# Substitutions in an antibody Fv against a ubiquitin Mut7-C domain-containing protein

The target was a ubiquitin Mut7-C domain-containing protein from Rhodospirillales, or possibly one domain of it.

Target sequence: MNLTVKLFASFAQYLPPEAKKQTMSVDVDEGVRVGQVLLQCGVPLDECRLVIINGITHTNPAFSLEMELFPGDTLAVLPKVH

Starting Fv: VH: EVQLQESGPGLVKPSETLSLTCTVSGFSLSDHRVSWVRQPPGKGLEWLGVMLLLGVALYNSVFKSRLTISKDNSKNQVSLKLSSVTAADTAVYYCARIDKDDIGFDYWGQGTLVTVSS VL: DIVLTQSPDSLAVSLGERATINCRASESLSLNGLSFLHWFQQKPGQPPKLLIYRASNRESGIPDRFSGSGSRTDFTLTISSLQAEDVAVYYCHQDYDLPWTFGGGTKVEIK

Folding the sequences together gives this model.
Amino acid sequence: MNLTVKLFASFAQYLPPEAKKQTMSVDVDEGVRVGQVLLQCGVPLDECRLVIINGITHTNPAFSLEMELFPGDTLAVLPKVH
Amino acid sequence: EVQLQESGPGLVKPSETLSLTCTVSGFSLSDHRVSWVRQPPGKGLEWLGVMLLLGVALYNSVFKSRLTISKDNSKNQVSLKLSSVTAADTAVYYCARIDKDDIGFDYWGQGTLVTVSS
Amino acid sequence: DIVLTQSPDSLAVSLGERATINCRASESLSLNGLSFLHWFQQKPGQPPKLLIYRASNRESGIPDRFSGSGSRTDFTLTISSLQAEDVAVYYCHQDYDLPWTFGGGTKVEIK
């Protein structure tokens, strides 16, 4: 299935060179969870602060990183500020 | 019946590594997250970290440089290692299950006292 | 880090009377109508026990004399009619943001 992934702030470093507007398209198996997609992108999970799925913000990483994604979902992720 | 049980050495020397195991029964580590929480004698509760379903741990930043949490789903075990311990690490150590709907720590182990002493 | 400040530190209440415990968070714990604040009871020599989840929901098997209320930064645990077995330390806990934190505890005693 195909997902739209947006990586903001310091996470933009994990985008491919061709990415525009901090966005990339990712092909994944059906039934994958947020954390699995982010690991595939090389994003460190312990640095996540906000997960946004289809415009809905989730602040609890223990819950949001394990949410299942569906075809055509948009996933946006923001890092912790140190 | 849901149960969690902490096990490991009750005495650890300063500068060494504290190592504990949480053995769970009545549920699968594929279905529930497990967290480690400690309580120094006579003091409050301190969250250490959580093991996620996907096998990655999230840590309290205070401990992150010294702390490793891991799990083995086939053995029903979640492990805690805390390196370079001092007397400040003397506490009762608990493992606790997070409800499937993330509503809090619904089951706790009995806890195990770990004393850091020369 | 989100600081949870409990008040009072200790509370003496006569049997059958109301006990009220407050928890104040240093930032809002509420998002999309949900509050990420939970209450635990801890008796001497025992692990903590979940009483109330998401501010106001009583955990299965918890007597209805326990209730929770509040939102955003201000939360309250109420024991409507204190029983002898309710002598314990009560903790609030937030899982809104990392690190997850606990309040300092409120000791409840029989007056």

Numbering is sequential along each chain. The site centred on a target helix bearing Pro61, Ala62, Phe63, Leu65 and Glu66, with Leu45, Asp46, Thr59 and Asn60 nearby. All structures and outcomes here were computed, and none was measured.

Each round altered the working design, the best so far, and its substitutions were discarded unless the variant outperformed it.

## Round 1: light-chain asparagine 32 to serine

The serine variant was predicted to bind worse. Asn32, in CDR-L1, had only grazed target Ile56 and Thr57, and serine could not be placed reliably, so the contacts left the loss unexplained.

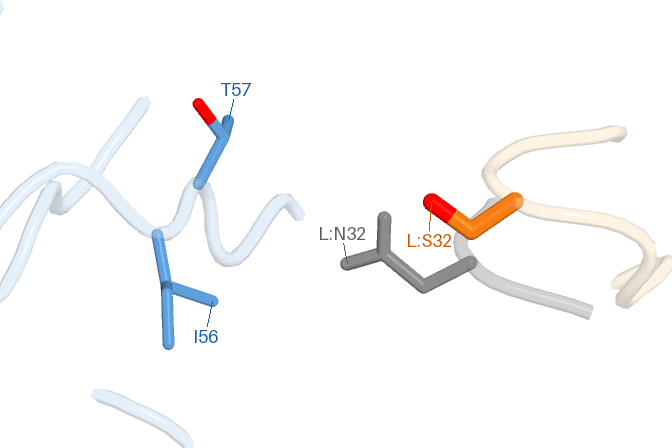
Light-chain asparagine 32 (gray) to serine (orange), with target Ile56 and Thr57 (blue). Each close-up shows one of several predicted models, with close polar atoms joined by dashes; only those that persist from model to model count as bonds in the text.

## Round 2: light-chain leucine 31 to tyrosine

Tyrosine brought a predicted loss. Leu31, also in CDR-L1, had rested against target Thr59. A bulky ring may have fitted poorly there, though its position was uncertain.

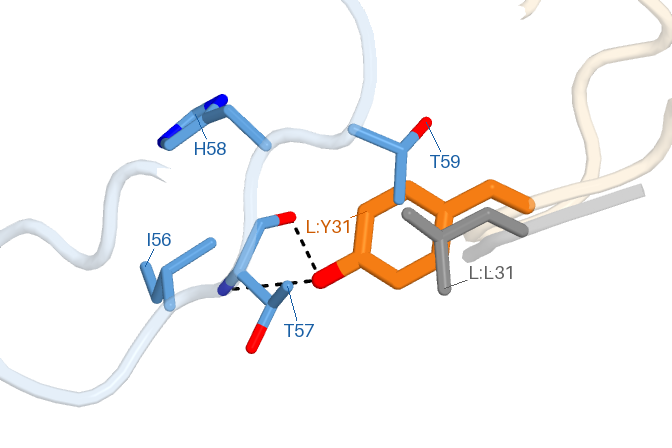
Light-chain leucine 31 to tyrosine, beside target Ile56 through Thr59.

## Round 3: heavy-chain arginine 33 to leucine; light-chain leucine 31 to threonine, aspartate 97 to glutamate

This combination underperformed in silico. Heavy-chain Arg33, in CDR-H1, had hydrogen-bonded to the target's Ala62 backbone, touched Phe63 and formed a salt bridge with Glu66. Light-chain Asp97, in CDR-L3, had paired with target Arg49, and Leu31 had met target Thr59. Without a dependable model, no single substitution could be blamed.

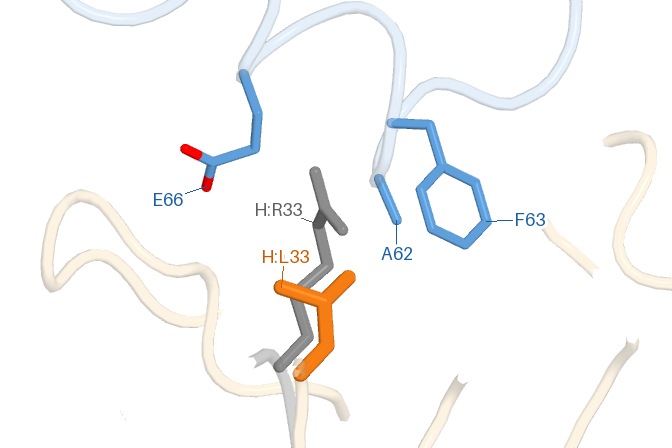
Heavy-chain arginine 33 to leucine, with target Ala62, Phe63 and Glu66.

## Round 4: heavy-chain arginine 33 to tryptophan

Tryptophan was predicted to impair binding. It found no clear placement where arginine had engaged target Ala62, Phe63 and Glu66. Its fused rings were perhaps the wrong shape to preserve the backbone hydrogen bond.

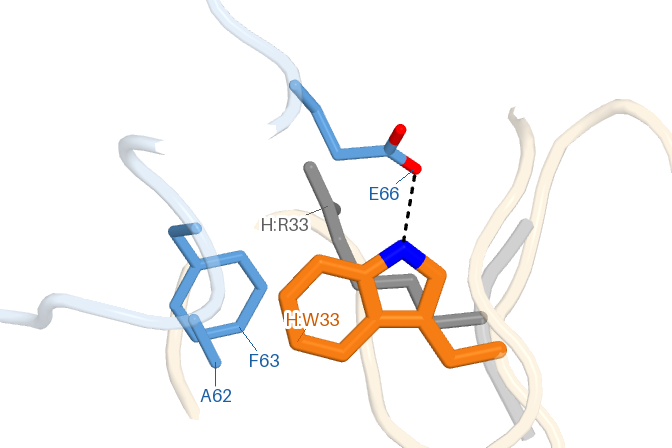
Heavy-chain arginine 33 to tryptophan, with target Ala62, Phe63 and Glu66.

## Round 5: heavy-chain leucine 52 to phenylalanine, leucine 54 to alanine, leucine 58 to isoleucine

The modelled interface deteriorated. Between them, these CDR-H2 leucines had covered target Leu45, Asp46, Ala62, Leu65 and Glu66. The new contacts were uncertain, but all three replacements were nonpolar, suggesting that shape mattered as well as hydrophobicity.

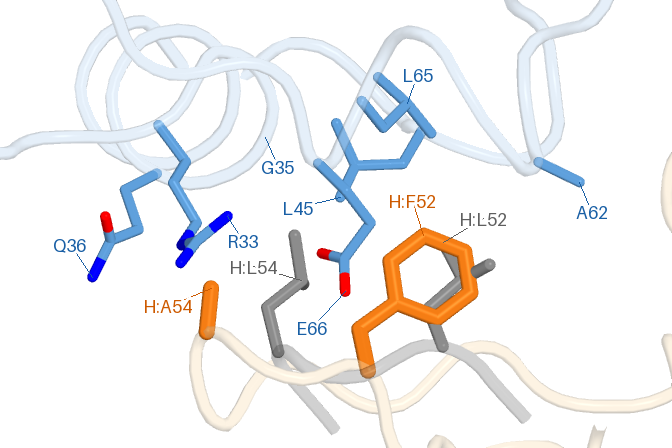
Heavy-chain leucine 52 to phenylalanine and leucine 54 to alanine, near target Ala62 and Glu66.

## Round 6: heavy-chain leucine 54 to aspartate; light-chain aspartate 97 to serine, leucine 98 to proline

The result was a predicted loss, with no trustworthy structure. Heavy-chain Leu54 had hydrogen-bonded through its backbone to target Glu66, which aspartate might repel. In the light chain, serine could not keep the salt bridge to target Arg49, and proline replaced a leucine that had lain against target Pro61.

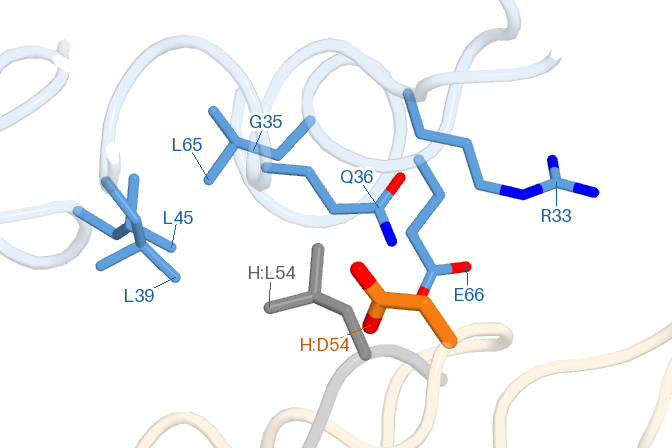
Heavy-chain leucine 54 to aspartate, near target Leu45, Leu65 and Glu66.

## Round 7: heavy-chain arginine 33 to asparagine

Asparagine underperformed in silico. Its placement was unclear, but it was probably too short to reach the target's Ala62 backbone and Phe63 as arginine had.

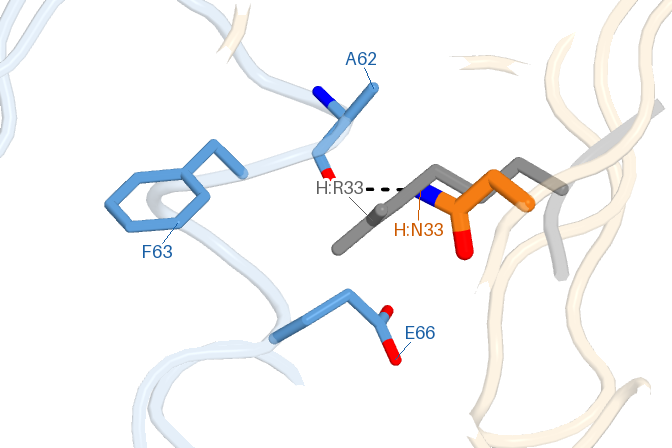
Heavy-chain arginine 33 to asparagine, with target Ala62, Phe63 and Glu66.

## Round 8: heavy-chain leucine 52 to arginine, leucine 54 to phenylalanine; light-chain aspartate 97 to proline

This variant was predicted to bind worse, and its geometry was unresolved. Larger side chains may have crowded target Glu66, which both leucines had touched, while proline removed the charge that had paired with target Arg49.

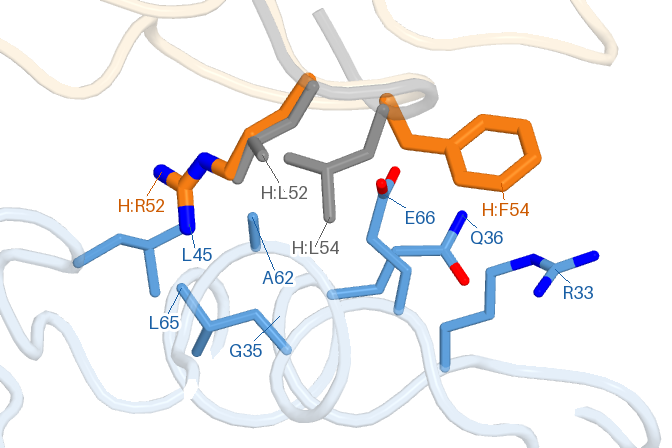
Heavy-chain leucine 52 to arginine and leucine 54 to phenylalanine, overlaid on the earlier pose near target Ala62 and Glu66.

## Round 9: heavy-chain leucine 52 to methionine, leucine 53 to tyrosine; light-chain leucine 31 to tyrosine

A predicted loss left the starting Fv as the working design. The heavy-chain leucines had both contacted target Glu66; their replacements could not be located with confidence. The light-chain tyrosine had already underperformed alone, so their own effect remained unknown.

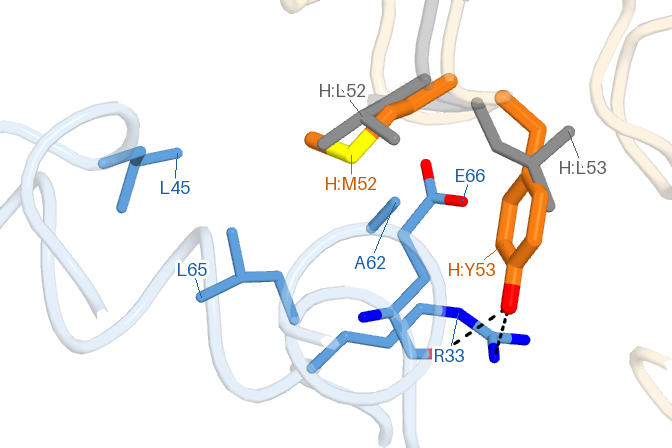
Heavy-chain leucine 52 to methionine and leucine 53 to tyrosine, near target Ala62 and Glu66.

## Round 10: heavy-chain leucine 52 to isoleucine, leucine 58 to phenylalanine, isoleucine 103 to arginine

The modelled interface improved greatly, and this became the working design. Ile52 kept target Ala62 and Glu66 and added Leu65. Phe58 retained target Ala62 and Leu65 but traded Leu45 and Asp46 for Pro61. Position 103, in CDR-H3, made no lasting contact before or after.

Nearby, heavy-chain Leu54 gained target Leu45 and Leu65, and heavy-chain Val56 gained target Asp46. Heavy-chain Lys64 lost its salt bridge to that aspartate, and light-chain Leu31 left target Thr59. Fuller coverage of the helix's nonpolar face plausibly outweighed these losses, though no substitution was tested alone.

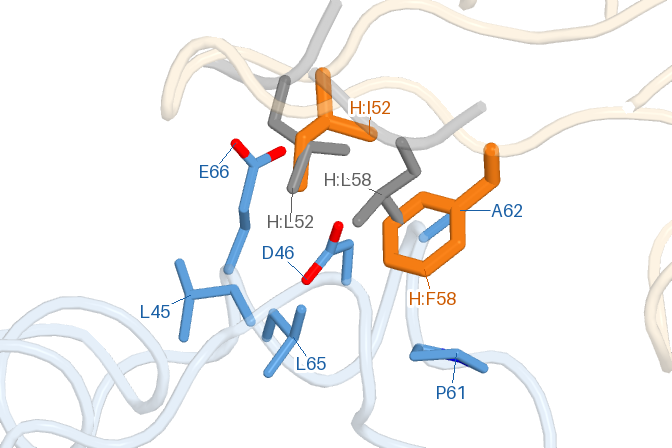
Heavy-chain leucine 52 to isoleucine and leucine 58 to phenylalanine, with target Pro61, Ala62 and Leu65.

## Round 11: heavy-chain isoleucine 52 to valine, leucine 54 to threonine, aspartate 102 to alanine

These substitutions produced a large predicted loss. Ile52 and Leu54 had both covered target Leu65 and Glu66, while Asp102 had touched target Phe63. The smaller replacements may have left gaps, although no reliable model confirmed this.

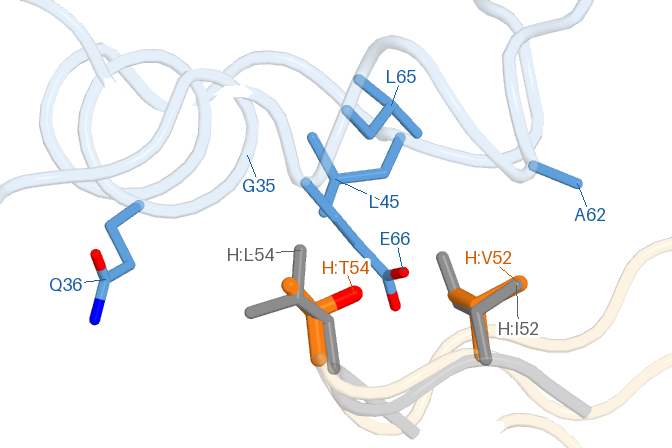
Heavy-chain isoleucine 52 to valine and leucine 54 to threonine, near target Leu45, Leu65 and Glu66.

## Round 12: heavy-chain arginine 33 to tyrosine; light-chain leucine 34 to lysine, phenylalanine 36 to tyrosine

The variant was predicted to bind better, and all three substitutions were kept. Heavy-chain Tyr33 gave up the salt bridge but preserved the hydrogen bond to the target's Ala62 backbone and lay against Ala62, Phe63 and Glu66. Heavy-chain Ile98 also reached target Phe63.

A ring tipped with a hydroxyl can combine packing with hydrogen bonding, which may explain the gain. Neither light-chain position contacted the target consistently before or after, but indirect contributions remained possible.

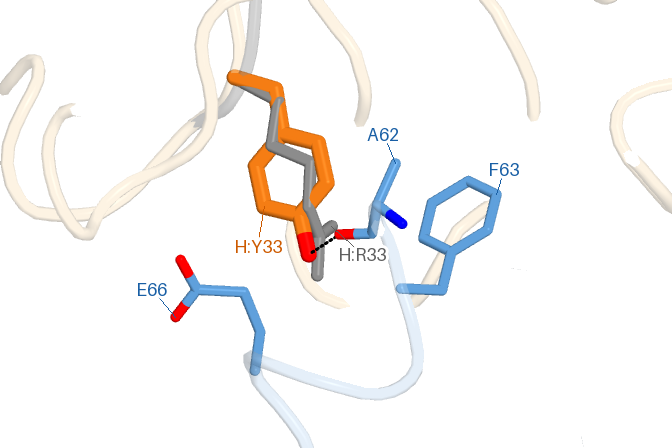
Heavy-chain arginine 33 to tyrosine, with target Ala62, Phe63 and Glu66.

## Round 13: heavy-chain tyrosine 33 to methionine, leucine 53 to phenylalanine, phenylalanine 58 to tyrosine

Together these were predicted to impair binding severely. With the new geometry uncertain, the causes could only be inferred. Methionine lacked a donor for the hydrogen bond to target Ala62, Phe53 added bulk near target Glu66, and Tyr58 introduced a hydroxyl where phenylalanine had met nonpolar target residues.

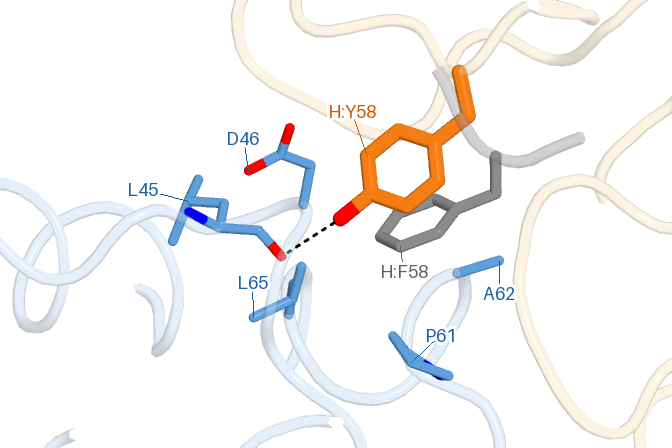
Heavy-chain phenylalanine 58 to tyrosine, with target Pro61, Ala62 and Leu65.

## Round 14: heavy-chain valine 56 to leucine; light-chain asparagine 32 to tryptophan, leucine 98 to tyrosine

The modelled interface deteriorated sharply. Heavy-chain Val56 had touched target Leu45 and Asp46. In the light chain, Asn32 had brushed target Ile56 and His58, and Leu98 had met target Pro61. All three replacements were larger and none was reliably placed, so crowding was one possible cause.

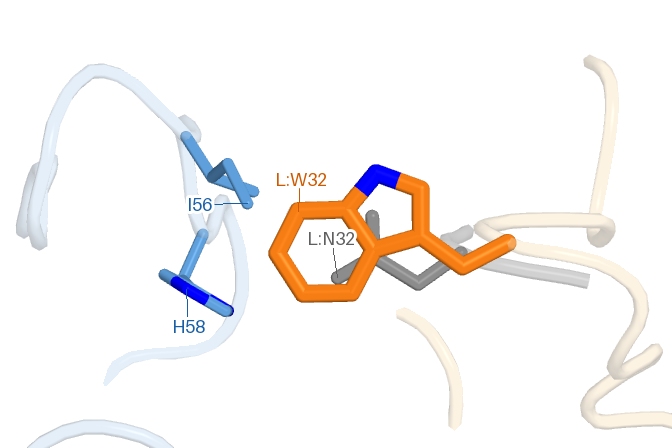
Light-chain asparagine 32 to tryptophan, overlaid on the earlier pose beside target Ile56 and His58.

## Round 15: heavy-chain isoleucine 52 to leucine, leucine 54 to methionine; light-chain asparagine 32 to aspartate

This variant was predicted to bind far worse. The heavy-chain pair had spanned target Gly35, Leu45, Ala62, Leu65 and Glu66, and even conservative changes may have disturbed that fit. The new contacts were unresolved, and the added light-chain charge could also have contributed.

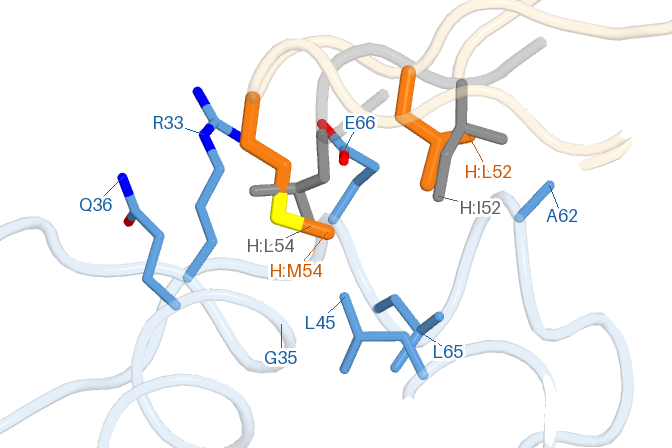
Heavy-chain isoleucine 52 to leucine and leucine 54 to methionine, near target Leu45, Leu65 and Glu66.

## Round 16: light-chain glutamate 59 to alanine

Alanine gave a predicted gain and joined the working design. Neither residue at this CDR-L2 position made a stable target contact, but heavy-chain Arg103 replaced heavy-chain Asp102 against target Phe63. The effect was presumably indirect; the contacts did not show how it arose.

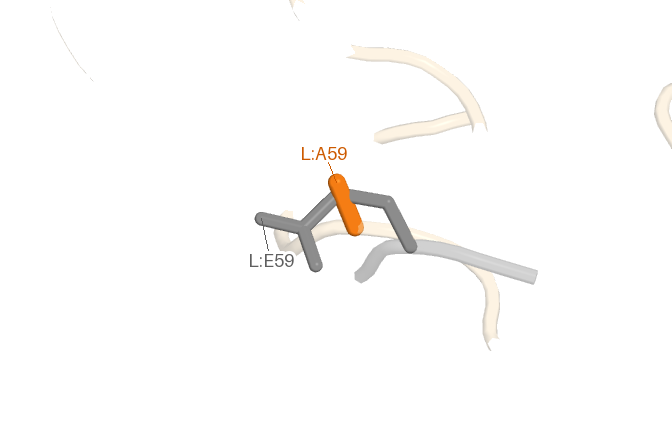
Light-chain glutamate 59 to alanine, with no target residue near enough to draw.

## Round 17: heavy-chain tyrosine 33 to arginine, leucine 54 to tyrosine; light-chain aspartate 95 to tyrosine

The trio underperformed markedly in silico. Heavy-chain Arg33 recovered the salt bridge to target Glu66 and kept the backbone hydrogen bond, but no longer packed against target Ala62 or Phe63. Heavy-chain Tyr54 gained target Gln36 and Leu39 while losing Leu65 and the hydrogen bond to Glu66.

Light-chain Tyr95 kept aspartate's contacts with target Asn60 and Phe63, whereas heavy-chain Arg103 lost Phe63. The restored charge pair apparently could not offset the reduced contact with the helix.

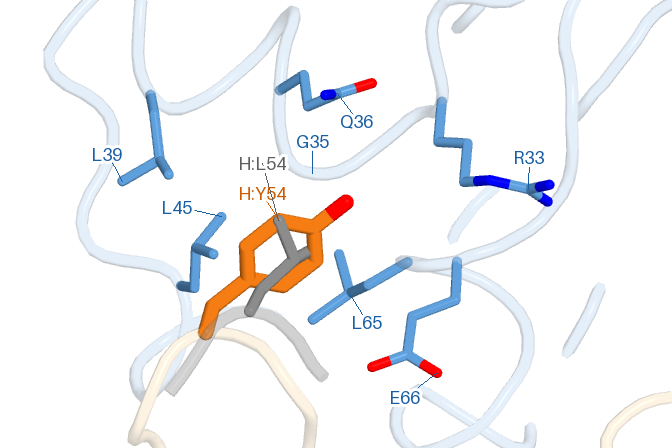
Heavy-chain leucine 54 to tyrosine, with target Gln36, Leu39, Leu65 and Glu66.

## Round 18: heavy-chain isoleucine 52 to leucine, leucine 53 to glutamate, arginine 103 to leucine

A large predicted loss followed. Leu52 retained only target Ala62, Leu103 lost target Phe63, and heavy-chain Leu54 slipped off target Leu45. Glu53 formed a salt bridge with target Arg33 and still held target Glu66 through its backbone, but brought two negative charges together. Heavy-chain Lys100 also approached the like-charged target Arg33. Repulsion and poorer packing probably outweighed the new contacts, which included light-chain Trp100 on target Ala62.

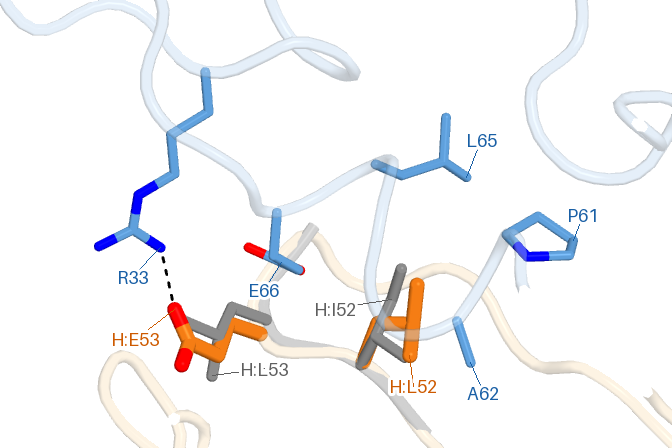
Heavy-chain isoleucine 52 to leucine and leucine 53 to glutamate, with target Arg33, Ala62 and Glu66.

## The final design and what the target wants

The round 16 design was the best overall, predicted to bind far better than the start through a confidently modelled interface. It carried heavy-chain Tyr33, Ile52, Phe58 and Arg103, and light-chain Lys34, Tyr36 and Ala59.

Final Fv: VH: EVQLQESGPGLVKPSETLSLTCTVSGFSLSDHYVSWVRQPPGKGLEWLGVMILLGVAFYNSVFKSRLTISKDNSKNQVSLKLSSVTAADTAVYYCARIDKDDRGFDYWGQGTLVTVSS VL: DIVLTQSPDSLAVSLGERATINCRASESLSLNGKSYLHWFQQKPGQPPKLLIYRASNRASGIPDRFSGSGSRTDFTLTISSLQAEDVAVYYCHQDYDLPWTFGGGTKVEIK

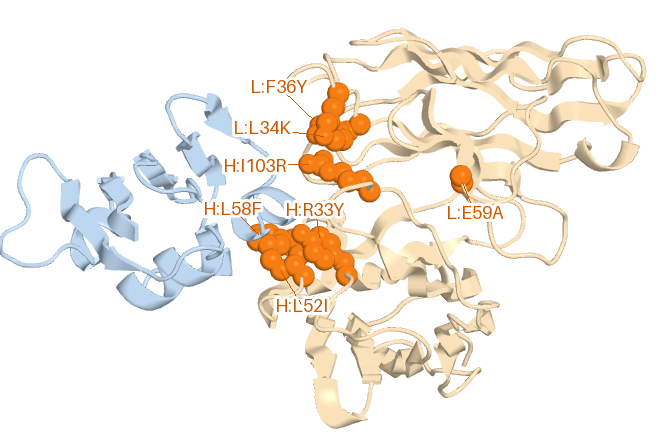
The final complex, with the target pale blue, the binder pale orange and substituted side chains as orange spheres.

The predictions favored close, largely nonpolar coverage of the target helix. In the heavy chain, that meant tyrosine at 33 for packing and a hydrogen bond to target Ala62, isoleucine at 52 and leucine at 54 over target Leu65, valine at 56 beside target Leu45, and phenylalanine at 58 against target Pro61. The backbone at heavy-chain 53 and 54 held target Glu66, and that at light-chain 95 and 96 held target Asn60. Heavy-chain Ile98 and Arg103 and light-chain Trp100 surrounded target Phe63.

The predictions disfavored replacing heavy-chain Leu54, placing acidic side chains near target Glu66, and trading packing for a salt bridge. Most of these preferences came from grouped substitutions, so they support the combinations more firmly than any single residue.